# Varying a nanobody against a degu galectin

The target was a galectin from Octodon degus, possibly one domain of it: MGSSTSYFYHPPNPFFASIRGGMYQYKVIVVSGNILPNGESLEINLRAGTDIAFHFKALFDEKYVVRNSQIRGSWGREETDPPGSMLLIPGQSFTVQITCEPTCYRVTVNDQHPLTYEHRLTDFPSIGHLEVTGDVMLTYVQC

The starting binder was this nanobody, numbered sequentially like the target: EVQLVESGGGLVQAGGSLRLSCVASGIIDEDGAMAWYRQPPGNERDWVATILAGDTYYADSVKGRFTVSRDNAKNTLYLQMNSLEPEDTATYYCWDYENQIWGQGTLVTVSS

The predicted pose of the binder on its target:
Amino acid sequence: MGSSTSYFYHPPNPFFASIRGGMYQYKVIVVSGNILPNGESLEINLRAGTDIAFHFKALFDEKYVVRNSQIRGSWGREETDPPGSMLLIPGQSFTVQITCEPTCYRVTVNDQHPLTYEHRLTDFPSIGHLEVTGDVMLTYVQC
Amino acid sequence: EVQLVESGGGLVQAGGSLRLSCVASGIIDEDGAMAWYRQPPGNERDWVATILAGDTYYADSVKGRFTVSRDNAKNTLYLQMNSLEPEDTATYYCWDYENQIWGQGTLVTVSS
Repeated sequence: MGSSTSYFYHPPNPFFASIRGGMYQYKVIVVSGNILPNGESLEINLRAGTDIAFHFKALFDEKYVVRNSQIRGSWGREETDPPGSMLLIPGQSFTVQITCEPTCYRVTVNDQHPLTYEHRLTDFPSIGHLEVTGDVMLTYVQC
Repeated sequence: EVQLVESGGGLVQAGGSLRLSCVASGIIDEDGAMAWYRQPPGNERDWVATILAGDTYYADSVKGRFTVSRDNAKNTLYLQMNSLEPEDTATYYCWDYENQIWGQGTLVTVSS
């Protein structure tokens, strides 16, 4: 019997992994690394087959994060909450933590003010894949 | 302990095709992700393609020309490379995300 949590050390980018057993309440995804000095973006997707249950895209120069879902080929309404203190800064290290709470994903960046995103796709066991792409060097991924 | 061994590289003229293989020895998670990367001479290792649970993903530079596939019964990852260009010249590496291991690489040289 394998663990329900997988740990990856210095994996290559882009990163792809199964989320063993899918998402479930209070499952934690951790993505850590270093942002390239001239980097533009970081993207994290939680996928259910061809659907994206949770799309998280940070735009470093614009200093905000876009959150959305793609269901049956269609993007929903973008949620953008550019708080001044939650920044992913080129040239610096980062840790993004995504927690599957009962009603939302709770995301922290460097243990600071959370962003939330209410669930739009609730068949949690079907959300079985993590994708990470962007202008980063990954040091640690947990899913 | 799992090892990955690539093969199928060689010299080919532009416009030609090659098929790379990556054979795994040991236990590979059939539902886990595996990928091809390439390192052009004097350059960094670049992502080429990934397969995860039957879904395939490609770098923009190879879309429509390369196809990644997997034969779980043979523990083998494939890369079919068509319409090769000199810019595809590189050492191609197989990567297994779950075991976090690289293969030794196989050299592809595309001449004009």

All structures and effects on binding were computed, and none was tested by experiment.

## 1. Tyr57→Trp

The Tyr57→Trp variant was predicted to lose affinity relative to the starting design. In the binder's CDR2 loop, Tyr57 had rested against the target's Phe16 and Glu131 and hydrogen-bonded to the latter. Tryptophan touched these residues and also the target's Arg47, but lost the hydrogen bond. Extra ring surface apparently could not replace a well-placed hydroxyl, and the starting design remained the current lead.

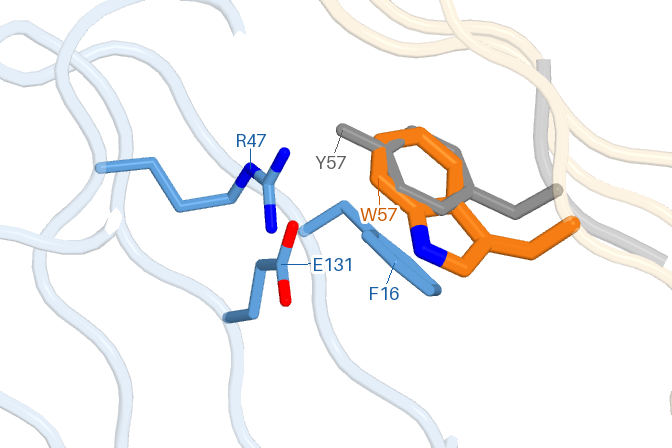
Tyr57→Trp beside the target's Phe16, Arg47 and Glu131, with the old side chain gray, the new one orange and target residues blue. Throughout, dashed lines are the polar contacts of just the one model drawn; the text follows the consensus of the predictions, so the two can differ.

## 2. Glu98→Arg

Predicted binding by the Glu98→Arg variant trailed that of the current lead by a wide margin. Glu98, in CDR3, had formed a salt bridge with Arg20 in a target loop. The variant could not be placed reliably on the target, so its contacts were unknown, but replacing an attraction with two facing positive charges was a plausible cause. Glu98 stayed.

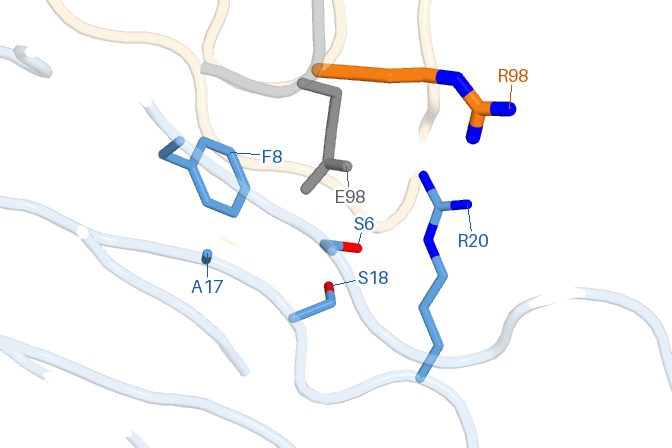
Glu98→Arg with the target's Ser6, Phe8, Ala17, Ser18 and Arg20.

## 3. Asp55→Tyr/Tyr57→Arg

In the Asp55→Tyr/Tyr57→Arg variant, the modeled bond with the target was stronger than in the current lead. In CDR2, Asp55 had only grazed the target's Gly49, whereas Tyr55 lay against the target's Arg47 and Glu131 and hydrogen-bonded to the latter. Arg57 kept contact with the target's Phe16 and formed a salt bridge with Glu131, although it sat near the like-charged Arg47. Either swap could have driven the gain, and both were carried forward.

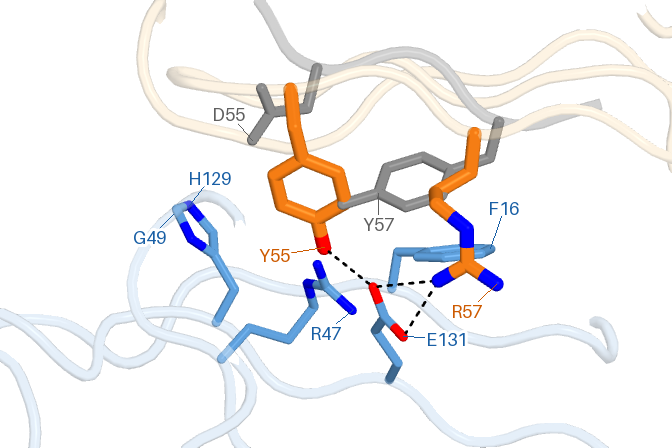
Asp55→Tyr/Tyr57→Arg with the target's Phe16, Arg47, Gly49, His129 and Glu131.

## 4. Leu52→Ile

The Leu52→Ile variant, set against the current lead, was a stronger predicted binder. Leu52, in CDR2, had touched the target's Phe16 and His129. Isoleucine kept His129 and traded Phe16 for the neighboring Ala17. The two side chains are equal in size, so branching closer to the backbone probably suited this patch of strand better. Ile52 joined the lead.

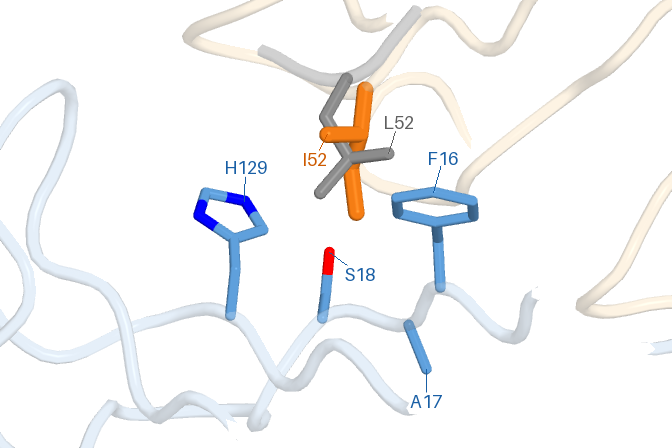
Leu52→Ile with the target's Phe16, Ala17, Ser18 and His129.

## 5. Tyr97→Pro

The Tyr97→Pro variant was expected to lose affinity for the target. Tyr97, in CDR3, had covered the target's Pro12, Phe15 and Phe16 and hydrogen-bonded to the backbone of Pro14. Proline reached only Phe16. Other contacts shifted too, with the backbone hydrogen bond from the binder's Asp31 moving from the target's Ser18 to His129. Proline was probably too small for this hydrophobic patch, and it also constrains the backbone. Tyr97 was retained.

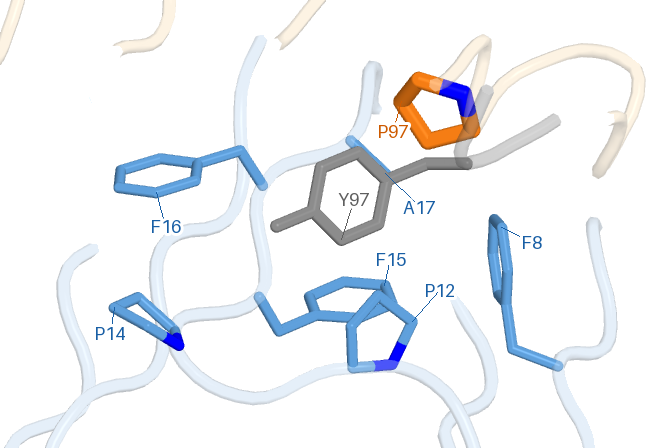
Tyr97→Pro with the target's Phe8, Pro12, Pro14, Phe15, Phe16 and Ala17.

## 6. Gln100→Glu

Computed binding by the Gln100→Glu variant resembled that of the current lead. Gln100, in CDR3, had hydrogen-bonded to the backbone of the target's Tyr7 and Tyr9 and leaned on Phe8. Glutamate, which lacks the amide's hydrogen-bond donor, kept only the bond to Tyr9, and the binder's Tyr97 lost touch with the target's Pro12. The contacts did not explain why this cost so little. The lead kept Gln100.

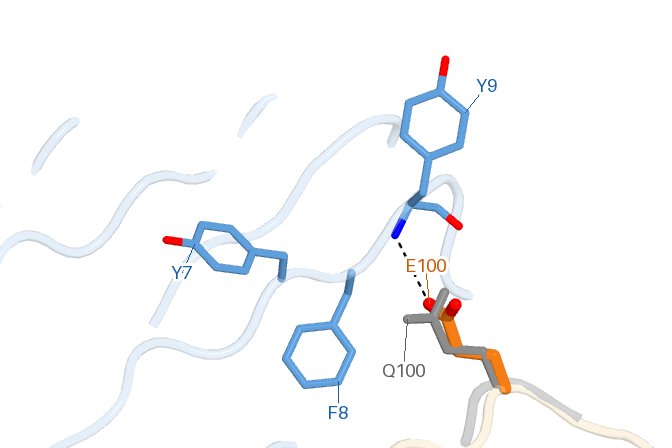
Gln100→Glu with the target's Tyr7, Phe8 and Tyr9.

## 7. Ala53→Thr/Tyr55→Asn

In the Ala53→Thr/Tyr55→Asn variant, the predicted bond with the target was about as strong as in the current lead. In CDR2, Ala53 had scarcely reached the target's His129, while threonine pressed against it and made a hydrogen bond. Asn55 merely brushed His129, giving up tyrosine's contacts with that residue and the target's Arg47 and Glu131. A gain may have offset a loss, but neither swap was tried alone. Neither was kept.

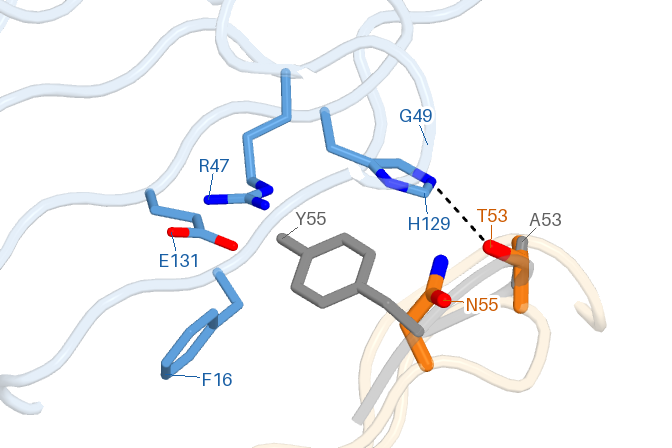
Ala53→Thr/Tyr55→Asn with the target's Phe16, Arg47, Gly49, His129 and Glu131.

## 8. Asp29→Ala/Gln100→Tyr

The Asp29→Ala/Gln100→Tyr variant was modeled as a weaker binder than the current lead. Asp29, in CDR1, had formed a salt bridge with the target's Arg20, and alanine made no lasting contact. Tyr100 lay against the target's Phe8 and Tyr9, keeping the hydrogen bond to Tyr9's backbone but not Tyr7's. The lost polar contacts may have outweighed the added packing, though the blame could not be divided. Both swaps were dropped.

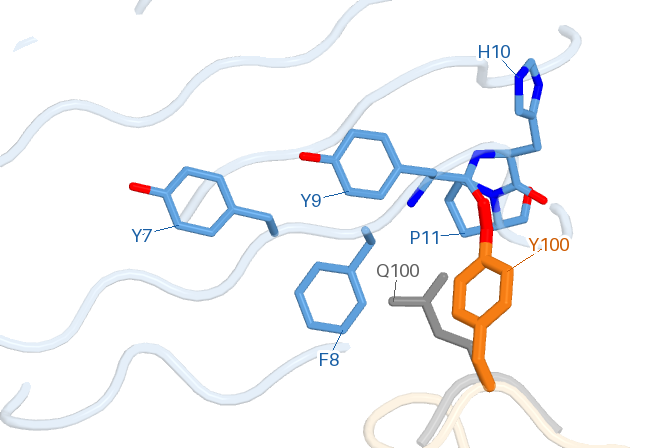
Gln100→Tyr with the target's Tyr7, Phe8, Tyr9, His10 and Pro11.

## 9. Asp31→Phe/Arg57→Asn

The Asp31→Phe/Arg57→Asn variant was predicted to lose a great deal of affinity. In CDR1, Phe31 preserved Asp31's backbone hydrogen bond to the target's Ser18. The short Asn57 lost arginine's salt bridge with the target's Glu131 and hardly reached Phe16, while the binder's Tyr55 slipped off the target's His129. These losses pointed toward position 57, but a penalty from the bulky Phe31 could not be excluded. The lead was unchanged.

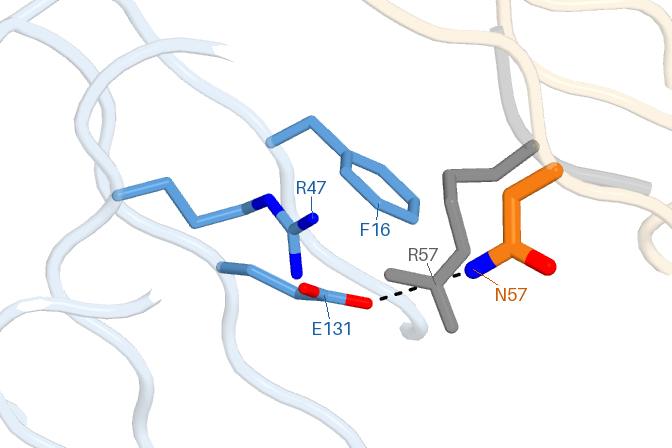
Arg57→Asn with the target's Phe16, Arg47 and Glu131.

## 10. Asp29→Ser/Tyr55→Asp

Modeled binding by the Asp29→Ser/Tyr55→Asp variant trailed that of the current lead. Neither new side chain held a persistent contact. Ser29 forfeited the salt bridge with the target's Arg20, and Asp55 gave up tyrosine's contacts with the target's Arg47, His129 and Glu131. Losing the charge, the ring or both could have accounted for the decline. Asp29 and Tyr55 stayed.

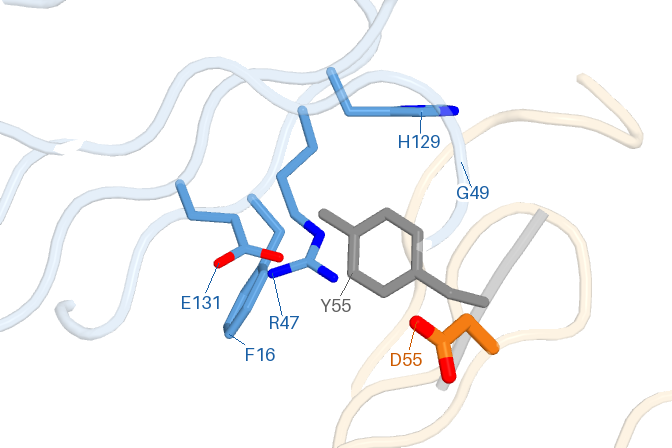
Tyr55→Asp with the target's Phe16, Arg47, Gly49, His129 and Glu131.

## 11. Glu98→Arg

In the Glu98→Arg variant, now built on a lead carrying Ile52, Tyr55 and Arg57, the computed bond with the target was weaker than in that lead. This time the complex could be modeled, and Arg98 sat close to the target's Arg20, with like charges replacing the salt bridge. The binder's Ile52 and Tyr97 also lost contact with the target's Ala17 and Pro12, respectively. This supported the idea that Arg20 favored an acidic partner, and Glu98 remained.

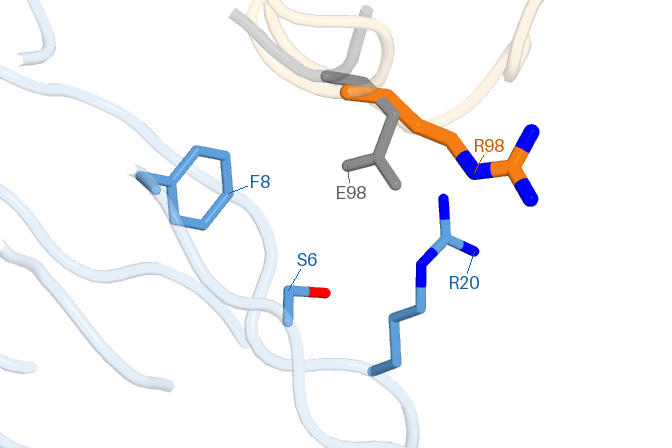
Glu98→Arg with the target's Ser6, Phe8 and Arg20.

## 12. Asp31→Glu

The Asp31→Glu variant, set against the current lead, was predicted to be a roughly equivalent binder. The longer acid kept the backbone hydrogen bond to the target's Ser18 and added one to His129, while the binder's Tyr97 lost the target's Pro12. Aspartate, phenylalanine and glutamate had all preserved the Ser18 bond, suggesting that it depended little on the side chain. Asp31 was retained.

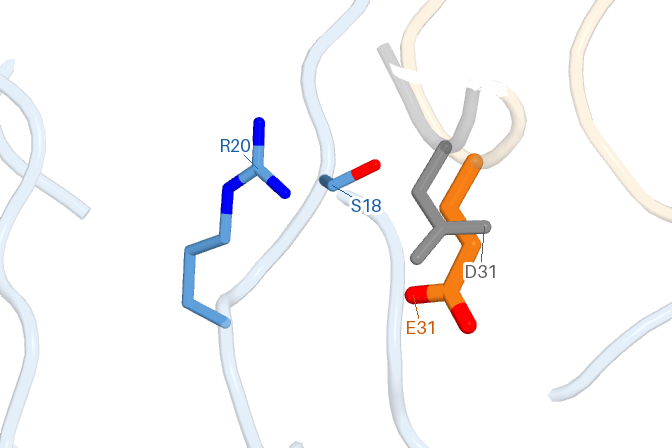
Asp31→Glu with the target's Ser18 and Arg20.

## 13. Arg57→Tyr

The Arg57→Tyr variant was predicted to gain affinity for the target. The restored tyrosine stayed against the target's Phe16 and gave up the salt bridge with Glu131, but hydrogen-bonded to Arg47, which arginine had faced with a like charge. The binder's Tyr55 shifted from the target's Arg47 and Glu131 onto the loop residues Gly49 and Thr50.

Relief of repulsion, together with this repacking, probably outweighed the lost salt bridge. The result also suggested that Tyr55 had driven the gain in variant 3. Tyr57 was carried forward.

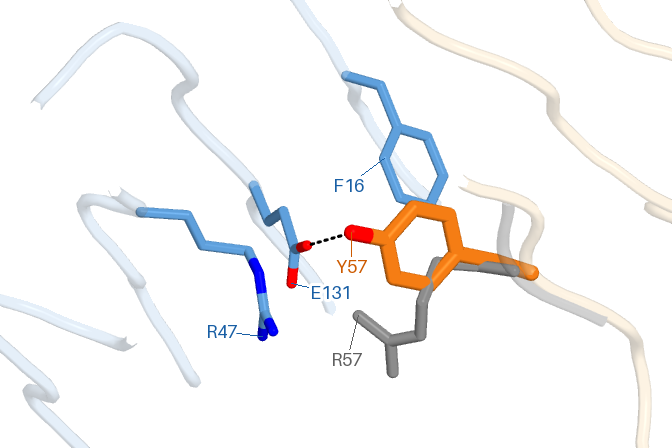
Arg57→Tyr with the target's Phe16, Arg47 and Glu131.

## 14. Thr50→Arg

Predicted binding by the Thr50→Arg variant fell far behind that of the current lead. The binder's Thr50, in CDR2, had sat against the target's Phe16, as did the binder's Ala33, Trp47, Tyr57 and Tyr97. No reliable binding arrangement emerged for the variant. A long, charged side chain probably could not fit in this crowded, largely nonpolar spot, and threonine stayed.

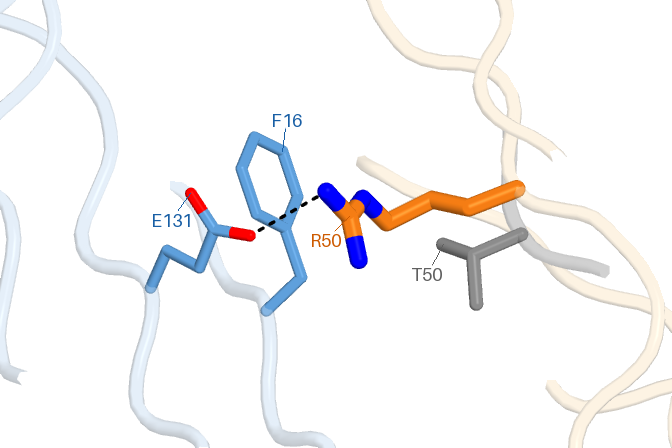
The binder's Thr50→Arg swap with the target's Phe16 and Glu131.

## 15. Gln100→Phe

In the Gln100→Phe variant, the modeled bond with the target was weaker than in the current lead. Phenylalanine touched the target's His10, but lost glutamine's contact with Phe8 and its hydrogen bonds to the backbone of Tyr7 and Tyr9. Since glutamate had kept the Tyr9 bond and been tolerated, some hydrogen bonding to this strand appeared to matter. Gln100 was kept.

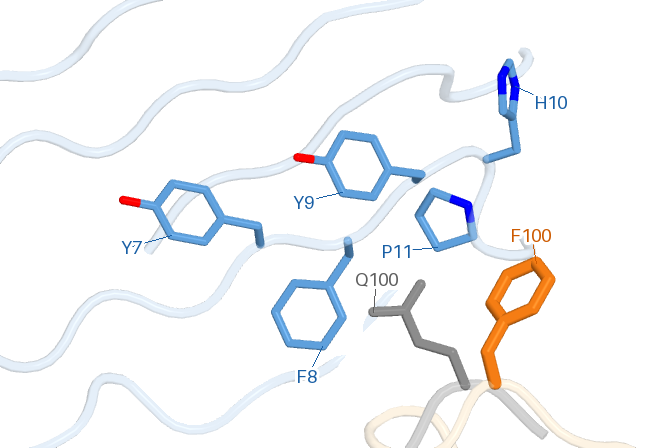
Gln100→Phe with the target's Tyr7, Phe8, Tyr9, His10 and Pro11.

## 16. Glu98→Leu

The Glu98→Leu variant was computed to be a much weaker binder than the current lead. Leucine only skimmed the target's Phe8 and Arg20, and the binder's Tyr57 lost its hydrogen bond to the target's Arg47. Because leucine is uncharged, repulsion could not explain this decline. The common loss with the arginine swaps was the acidic partner for Arg20, which was probably valuable in itself. Glu98 stayed.

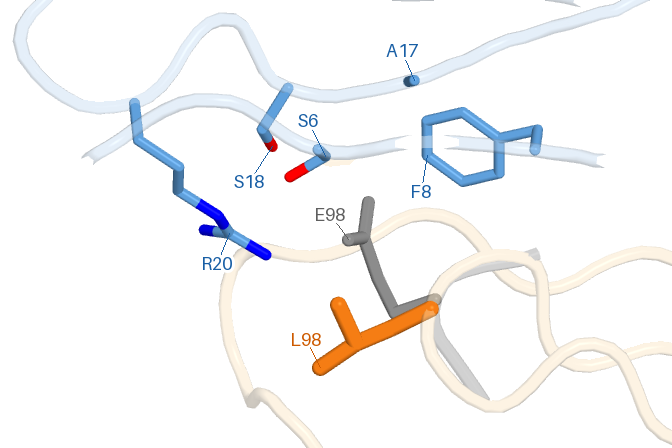
Glu98→Leu with the target's Ser6, Phe8, Ala17, Ser18 and Arg20.

## The best design and what the target favored

Variant 13 was the best overall, with far stronger predicted binding than the start and a confidently modeled interface. It differed from the start only by Leu52→Ile/Asp55→Tyr.

Its sequence was: EVQLVESGGGLVQAGGSLRLSCVASGIIDEDGAMAWYRQPPGNERDWVATIIAGYTYYADSVKGRFTVSRDNAKNTLYLQMNSLEPEDTATYYCWDYENQIWGQGTLVTVSS

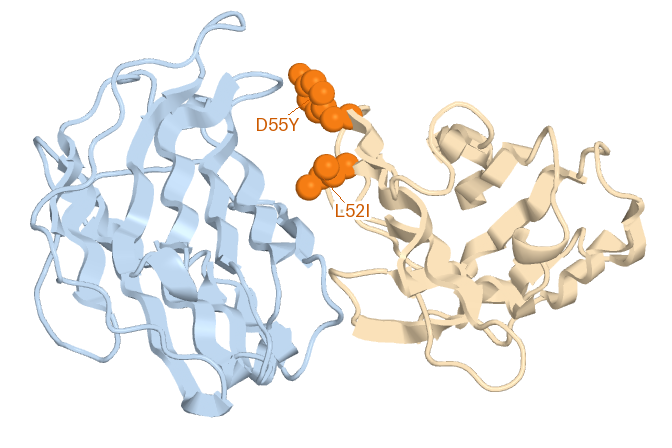
The final complex, with the target pale blue, the binder pale orange and the side chains that differ from the start as orange spheres.

The predictions favored a close, largely hydrophobic cover over the target's Pro12, Pro14, Phe15 and Phe16. The binder supplied it with the aromatic Tyr97 and Tyr57 and the compact Thr50, alongside Ala33, Tyr37, Trp47, Trp95 and Trp102, which were never varied. Nearby, isoleucine was preferred to leucine at binder position 52, against the target's Ala17 and His129. Tyrosine at 57 offered a ring for the target's Phe16 and an uncharged partner for Arg47. Tyrosine at 55 extended the contact to the target's Gly49 and Thr50, although its contribution was never isolated.

Among the polar contacts, the predictions favored acids facing the target's Arg20, clearly at binder position 98 and tentatively at 29, which changed only in paired swaps. Position 100 suited glutamine or glutamate, able to hydrogen-bond to the backbone of the target's Tyr9, and position 31 accepted either acid.

The predictions argued against arginine or leucine at binder position 98, arginine at 50, proline at 97, phenylalanine at 100, and tryptophan or arginine in place of tyrosine at 57.